# Nanobody design against a gammaproteobacterial acyltransferase

The target is an acyltransferase from Gammaproteobacteria.

Target sequence: MMLKKIKEYFSHKSLKAKGLTLVKPYYIESFKRISFNGVCYIGPHFYCSAKGGLSIGENVIIGPKCNIWTYNHDFNSNQMIPYSRDDVFKPVVIGDHVWIGLNVTILPGTKINRGAIVSAGSVIRGEIEECAIVAGNPAKIVGYRNKSSFYDNVKRKKHYLRLK

Starting nanobody, numbered sequentially along the chain: QVQLQESGGGLVQAGGSLRLSCTTSGLDISDVVLSWFRQAPGEEREFVGAINTAIDYTDYADSVKGRFTISRDNAKNTFYLQMNSLKTEDTAVYYCAAVDFGAIRYPGSYDYWGQGTQVTVSS

Modelled complex:
Amino acid sequence: MMLKKIKEYFSHKSLKAKGLTLVKPYYIESFKRISFNGVCYIGPHFYCSAKGGLSIGENVIIGPKCNIWTYNHDFNSNQMIPYSRDDVFKPVVIGDHVWIGLNVTILPGTKINRGAIVSAGSVIRGEIEECAIVAGNPAKIVGYRNKSSFYDNVKRKKHYLRLK
Amino acid sequence: QVQLQESGGGLVQAGGSLRLSCTTSGLDISDVVLSWFRQAPGEEREFVGAINTAIDYTDYADSVKGRFTISRDNAKNTFYLQMNSLKTEDTAVYYCAAVDFGAIRYPGSYDYWGQGTQVTVSS
């Protein structure tokens, strides 16, 4: 039902007028359960279910081939295998000024704090600190942005993404 | 036809409180992004806060975090902006705005706007 409607709801021009650049092709289940704080760019081949809720900060860039999933199946049911008919919903939160690289997978319940960088090919779960640079599966901190430079650019609104 | 009507503005002393209302019609208030913006004379319109009702998500400008709260009454199709610990820099015309999707913090995302209500905070 909603998958067919989401495929037809939003033209590229309509989304861009709303501050959103979503490069085709993409698959988004439950698009209306995504909150965008500000302008956002998402590269092609985005694969997402927002059934559990997704918020995306302003000035967020998501590279090609990224996956974001906000629910899982209930695999611990004592009545059904391999999982039950119930879903376990866990919202994903992406903070402002986050850069997510190519081919990243973001698992249900993930929180990525502002200014974080998620390196290409990473699988992300749990909470990622402000301005951390993370890589791998499971993802580990491999560095940090220069925080004083980050805060100064944020204060002065030196954003890569801008409304037309 | 979607309509938004703000009310509850007025004059208040610094440190005081005020509650604004945004009465809606023609909206599915269970599935909307509703935001408050404000504009002082000679200034650009500034984001104050928003609620995405579909996922019960709120976002606030840093300048008002901890002082302002958005709430709603579904039975009355009305959203509220509770403003506490008011400061003179909060003086502005306050607008509610609505959209089914878009960049929450940017006025250009919003399809529907109220006419505004004046809030004046005296020292």

All structures here are computed, so every effect on binding is a prediction and none is a measurement.

## Binder positions 102 and 59

The first design carries G102A, in the binder's CDR3, and is strongly disfavored by the calculation. Gly102 only grazes target Lys18, Leu20 and Phe36, yet with alanine the nanobody cannot be placed reliably. The loop may lack room for even a methyl group, or it may need a backbone conformation that glycine adopts more easily. The starting sequence remains the template, meaning the best design so far, on which the next is built and against which it is compared.

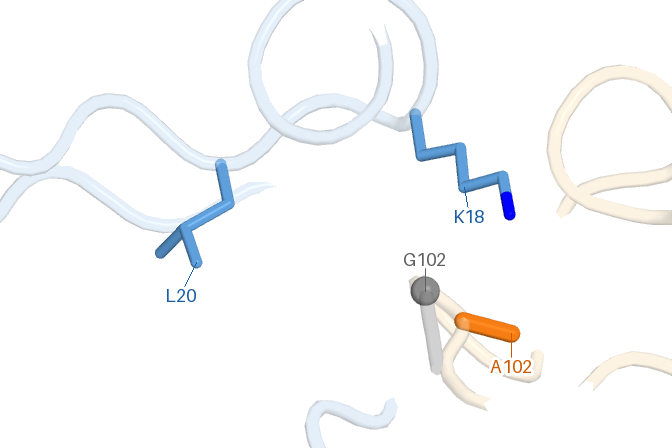
G102A beside target Lys18 and Leu20, with the old side chain in gray, the new one in orange and target residues in blue, as in all the close-ups. Only one of the repeated predictions is pictured each time, with dashes for its possible hydrogen bonds; the text counts only contacts that most of the models share.

The CDR2 replacement D59M is predicted to be advantageous. Asp59 makes only marginal contact with target Asn37, whereas the longer, uncharged methionine rests against it, and can plausibly do so without the cost of stripping water from a carboxylate. The nanobody also shifts. Its Ala103 and Tyr106 gain contact with target Gly19 and Lys18, respectively, and its Arg105 gains a hydrogen bond to the Asn37 backbone, while CDR2 loses hydrogen bonds to target Arg33 and Ser35 and a contact with Ser55. This design becomes the template.

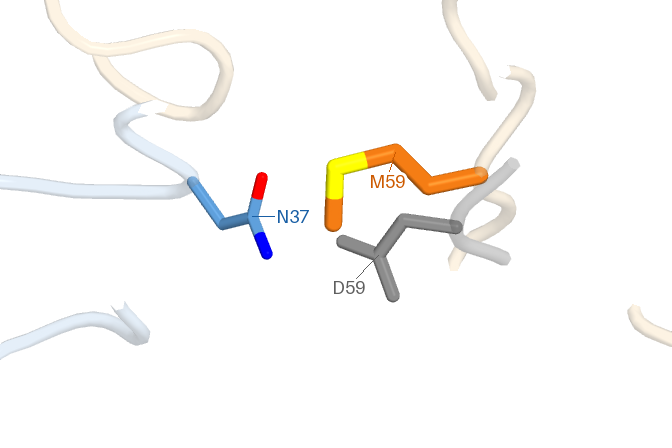
D59M beside target Asn37.

## The CDR3 loop and its surroundings

With Y106N, the nanobody is predicted to bind worse. The ring of binder Tyr106 lies against target Lys18, Gly19, Val39 and Leu163, and the smaller, polar asparagine keeps only Leu163. A shift in pose brings hydrogen bonds from binder Asn52 to target Ser35 and from binder Ser109 to the Lys18 backbone, but these apparently do not make up for the surface the ring covered. Tyrosine stays.

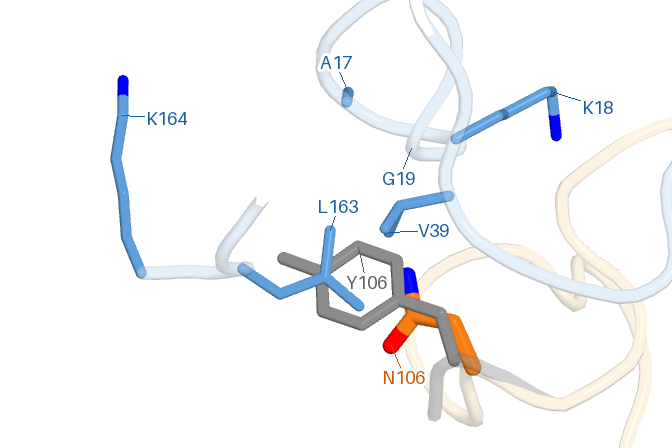
Y106N with target residues including Lys18, Gly19, Val39 and Leu163.

Combining I104L with Y106N is predicted to be severely damaging. In the template, binder Ile104 forms a backbone-to-backbone hydrogen bond with Phe36, in a target strand, and leans on Asn37. The double replacement yields no dependable complex. Since Y106N alone costs less, leucine seems to add to the harm, perhaps because it lacks the branch next to the backbone that suits isoleucine to an extended conformation.

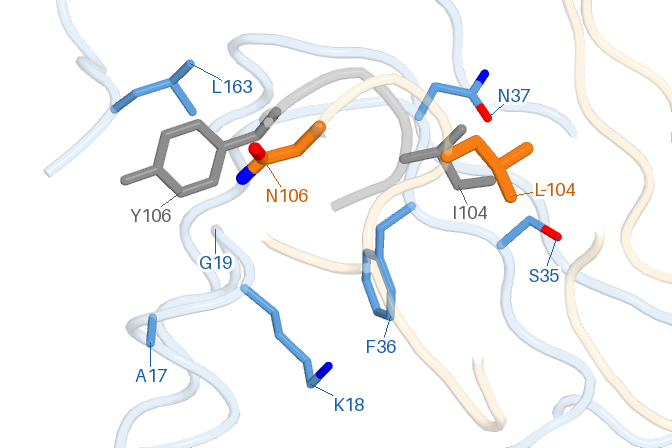
I104L and Y106N with target residues including Lys18, Phe36, Asn37 and Leu163.

A design pairing I55T in CDR2 with F101L in CDR3 is predicted to bind much worse. Binder Ile55 ordinarily touches target Arg33, and binder Phe101 sits in a hydrophobic patch formed by target Leu15, Leu20, Phe31 and Phe36. Both replacements remove nonpolar surface, but the model settles on no binding arrangement, and the loss cannot be assigned to either one.

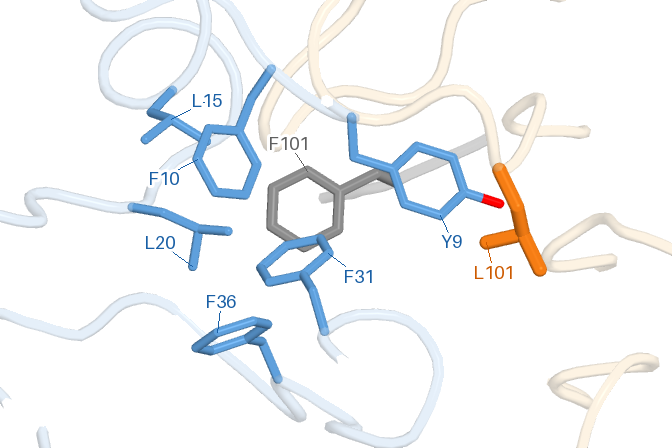
F101L near target Leu15, Leu20, Phe31 and Phe36, with the variant laid onto the earlier design's pose.

The calculation strongly disfavors G102R together with Y106L. Arginine puts a long, positive side chain where binder Gly102 skirts target Lys18, and leucine removes the ring that spans target Lys18, Gly19, Val39 and Leu163. The resulting pose is too uncertain to interpret. Both positions have already proved sensitive individually, so either replacement could be responsible.

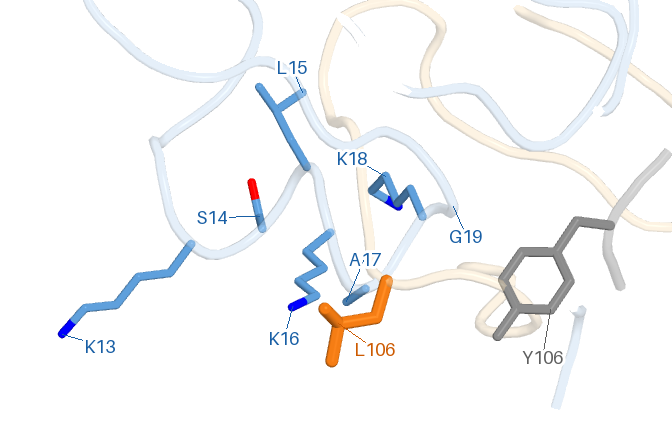
Y106L near target Leu15, Ala17, Lys18 and Gly19, with the variant laid onto the earlier design's pose.

A103P, made by itself, is predicted to be highly damaging. Binder Ala103 shares a backbone hydrogen bond with target Lys18 and contacts Gly19 and Gly38. Proline, which has no amide hydrogen to donate, loses that bond and instead presses against Lys18, Leu20 and Gly38. As the pose moves, binder Tyr57 and Tyr106 gain hydrogen bonds to target Ser55 and Glu58, respectively, but binder Arg105 loses both of its bonds to the Asn37 backbone. In this template, the lost backbone pairing probably outweighs the new contacts.

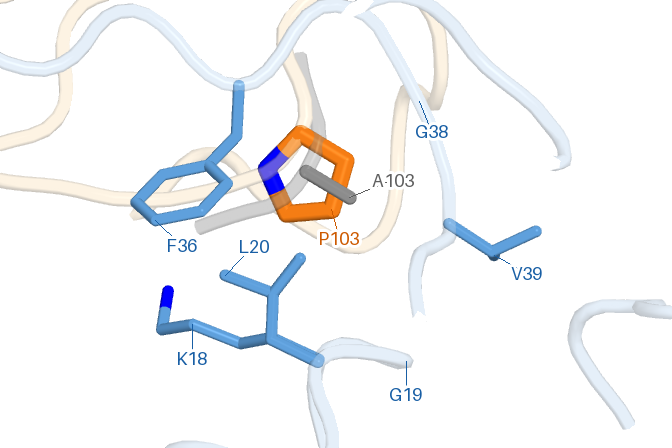
A103P with target residues including Lys18, Leu20 and Gly38.

The combination of F101W and S109F is also predicted to bind far worse, and the template is kept. Tryptophan enlarges the binder ring lodged among target Leu15, Leu20, Phe31 and Phe36, while phenylalanine replaces a small serine that contacts target Lys18 and bonds to it through its own backbone. Crowding at either site is plausible, but no trustworthy complex emerges to show it.

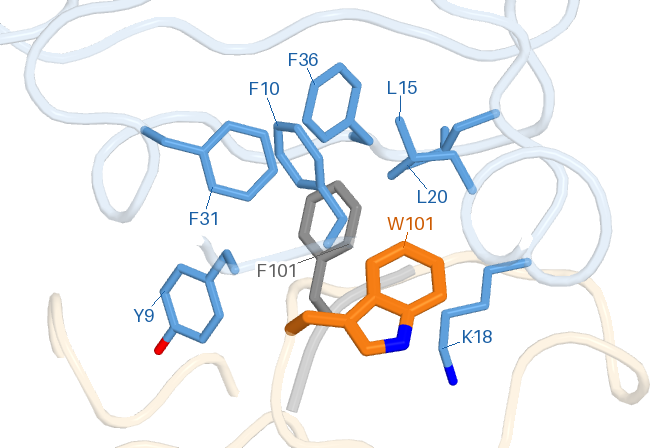
F101W near target Leu15, Leu20, Phe31 and Phe36, with the variant laid onto the earlier design's pose.

## Target residues 32 to 37

The CDR1 replacement D31K is strongly disfavored by the calculation. Binder Asp31 forms a salt bridge with target Lys32, whereas lysine finds no stable partner. The pose shifts, and binder Arg105 loses a hydrogen bond to the target's Asn37 backbone. Turning an attractive pair of charges into a repulsive one is the likely cause, and aspartate is retained.

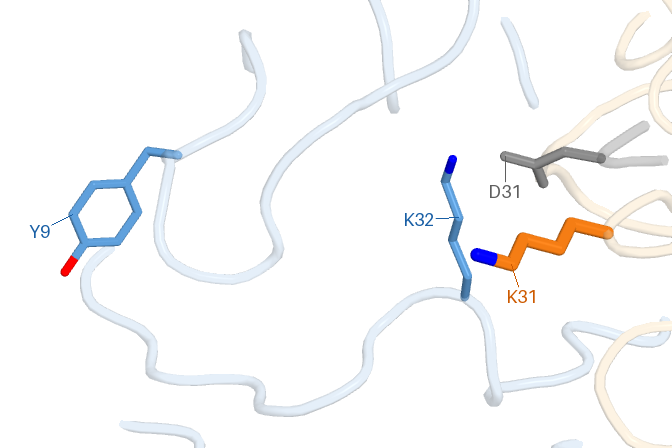
D31K with target Tyr9 and Lys32.

Shortening binder Ile104 through I104V gives a design predicted to bind worse. Valine preserves the backbone hydrogen bond with target Phe36 and touches both Phe36 and Asn37, so its own contacts do not explain the result. The visible losses are next door, where binder Arg105 gives up a hydrogen bond to the Asn37 backbone and close contact with target Glu58. Isoleucine, which stays, may help to position its neighbor.

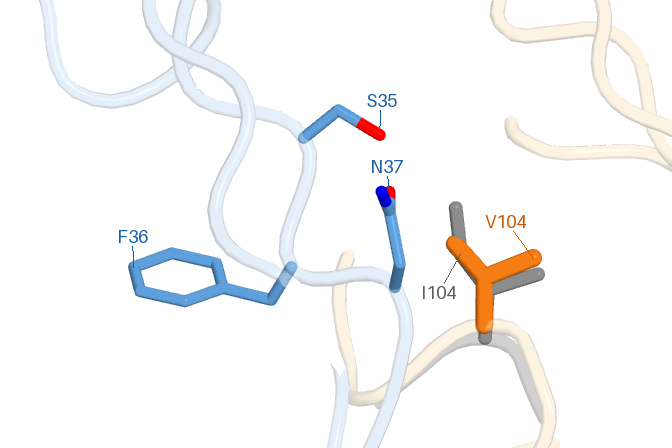
I104V beside target Ser35, Phe36 and Asn37.

In CDR2, I55W is favored by the calculation. Where isoleucine reaches only target Arg33, tryptophan spreads over Arg33, Gly53, Leu54, Ser55 and Pro91 and forms hydrogen bonds with Ser35 and the Arg33 backbone. A broad ring that also carries a hydrogen-bond donor seems well matched to this partly polar surface. In the shifted pose, binder Asn52 bonds to target Ser35 and the Lys32 backbone, and binder Ala54 meets Lys32, although CDR3 gives up the three contacts it gained with D59M. The template now carries both D59M and I55W.

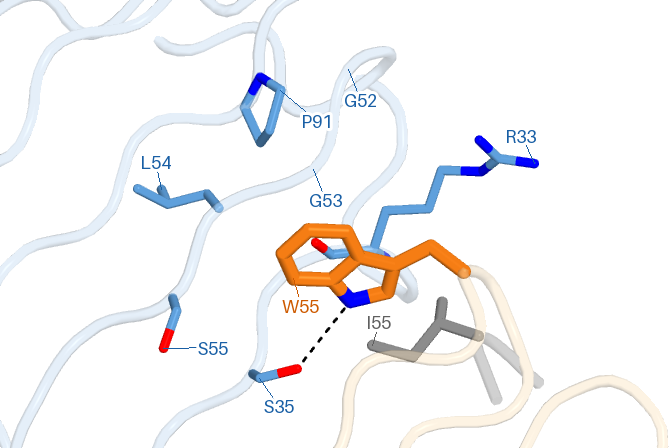
I55W with target residues including Arg33, Ser35, Gly53, Leu54, Ser55 and Pro91.

## Target Lys18 and the N-terminal segment

S109E is predicted to be very damaging. In the current template, binder Ser109 makes two hydrogen bonds with target Lys18, one through its own backbone and one to the lysine's backbone. Glutamate might seem a natural partner for lysine, but it loses both bonds and merely lies against Lys18 without forming a salt bridge. Binder Phe101 also loses contact with target Phe10 and Lys18, and binder Ala103 with Val39. The longer side chain appears to disturb the seating of the loop, so serine is kept.

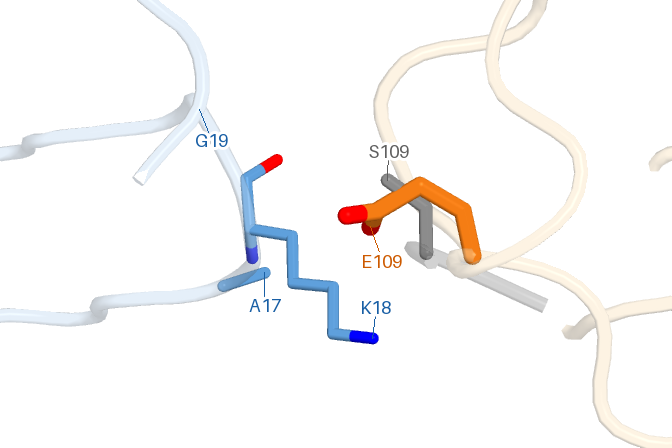
S109E beside target Ala17, Lys18 and Gly19.

A design with both F101T and A103P is predicted to bind better. Binder Phe101 contacts target Phe10, Leu15, Lys18, Leu20 and Phe31; threonine stays against only Phe31, while its backbone forms a hydrogen bond with Lys18. Pro103 again trades alanine's backbone bond for contact with target Lys18, Leu20 and Gly38. The pose changes, and binder Ser109 loses its bonds to Lys18, but binder Val2 now meets target Tyr9, and binder Leu27 and Val32 meet Phe10.

A103P alone was strongly disfavored in a template that had Phe101 and lacked Trp55, so its effect seems to depend on context. Removing the large ring may make room for proline and let the target's N-terminal segment settle against the nanobody, although F101T is never tested alone. Both replacements enter the template.

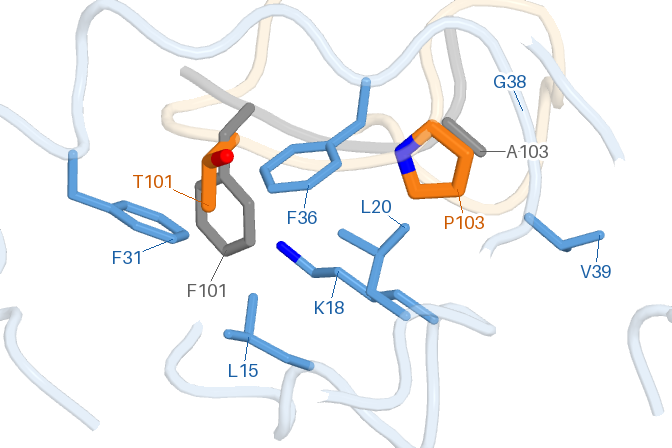
F101T and A103P with target residues including Leu15, Lys18, Leu20, Phe31 and Gly38.

The calculation strongly disfavors Y106W. Binder Tyr106 by now contacts only target Leu163, and tryptophan keeps that contact while adding Gly38. However, binder Val2, Leu27 and Val32 all lose their hold on target Tyr9 and Phe10. These more distant losses probably outweigh the local gain, though the contacts do not show how the larger ring brings them about.

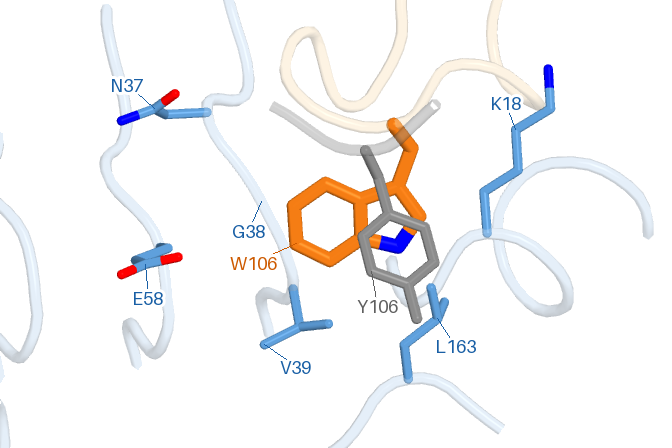
Y106W with target residues including Gly38 and Leu163.

Introducing G102Y and S109F together is predicted to weaken binding greatly. Binder Gly102 and Ser109 only brush the target in this template. Tyrosine now lies against target Leu15 and Lys18, and phenylalanine against Lys18 and Leu163, but the contacts of binder Val2, Leu27 and Val32 with target Tyr9 and Phe10 disappear again. Added bulk around Lys18 may displace that segment, although the effects of the two rings cannot be separated. Neither replacement is kept.

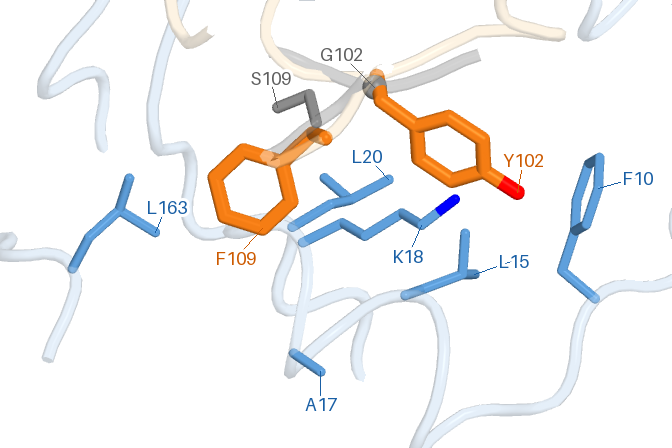
G102Y and S109F with target residues including Phe10, Leu15, Lys18 and Leu163.

## The complete interface

The best design overall carries I55W, D59M, F101T and A103P. It is predicted to bind far better than the starting nanobody, and its interface is modeled with confidence.

Its sequence is: QVQLQESGGGLVQAGGSLRLSCTTSGLDISDVVLSWFRQAPGEEREFVGAINTAWDYTMYADSVKGRFTISRDNAKNTFYLQMNSLKTEDTAVYYCAAVDTGPIRYPGSYDYWGQGTQVTVSS

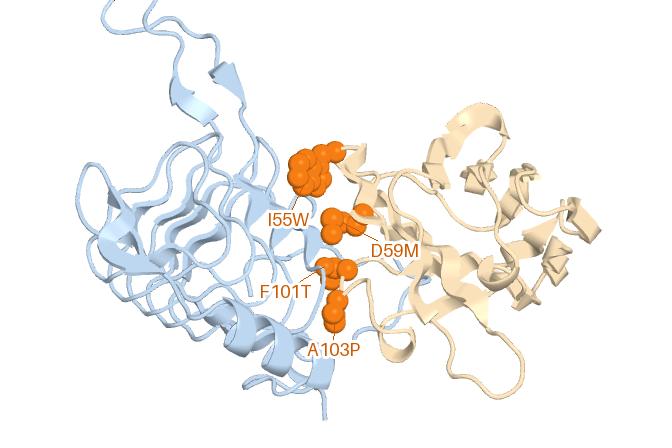
The whole final complex, with the target in pale blue, the binder in pale orange and the side chains that differ from the start as orange spheres.

The predictions favor a binder that pairs its backbone with target Phe36 and Asn37, through Ile104 and Arg105, with the arginine also forming salt bridges to target Glu58 and Asp96. Alongside this pairing, they favor tryptophan at binder position 55, covering the surface from target Arg33 to Pro91, and uncharged methionine at 59 against Asn37. Binder Asn52 and Tyr57 supply hydrogen bonds to target Ser35 and Ser55, respectively.

Near target Lys18, the preferred CDR3 is compact, with Thr101 and Pro103 as a pair, glycine at 102 and serine at 109, while binder Asp100 provides the salt bridge. Target Tyr9 and Phe10 are met by the binder's nonpolar Val2, Leu27, Val32 and Tyr112, and target Leu163 by its Tyr106.

The calculations argue against adding any side chain at binder position 102, enlarging 109, exchanging Ile104 for similar aliphatic residues, making Tyr106 smaller or larger, or placing a positive charge at 31 opposite target Lys32. They also disfavor new local contacts that come at the expense of the backbone pairing or the hold on target Tyr9 and Phe10.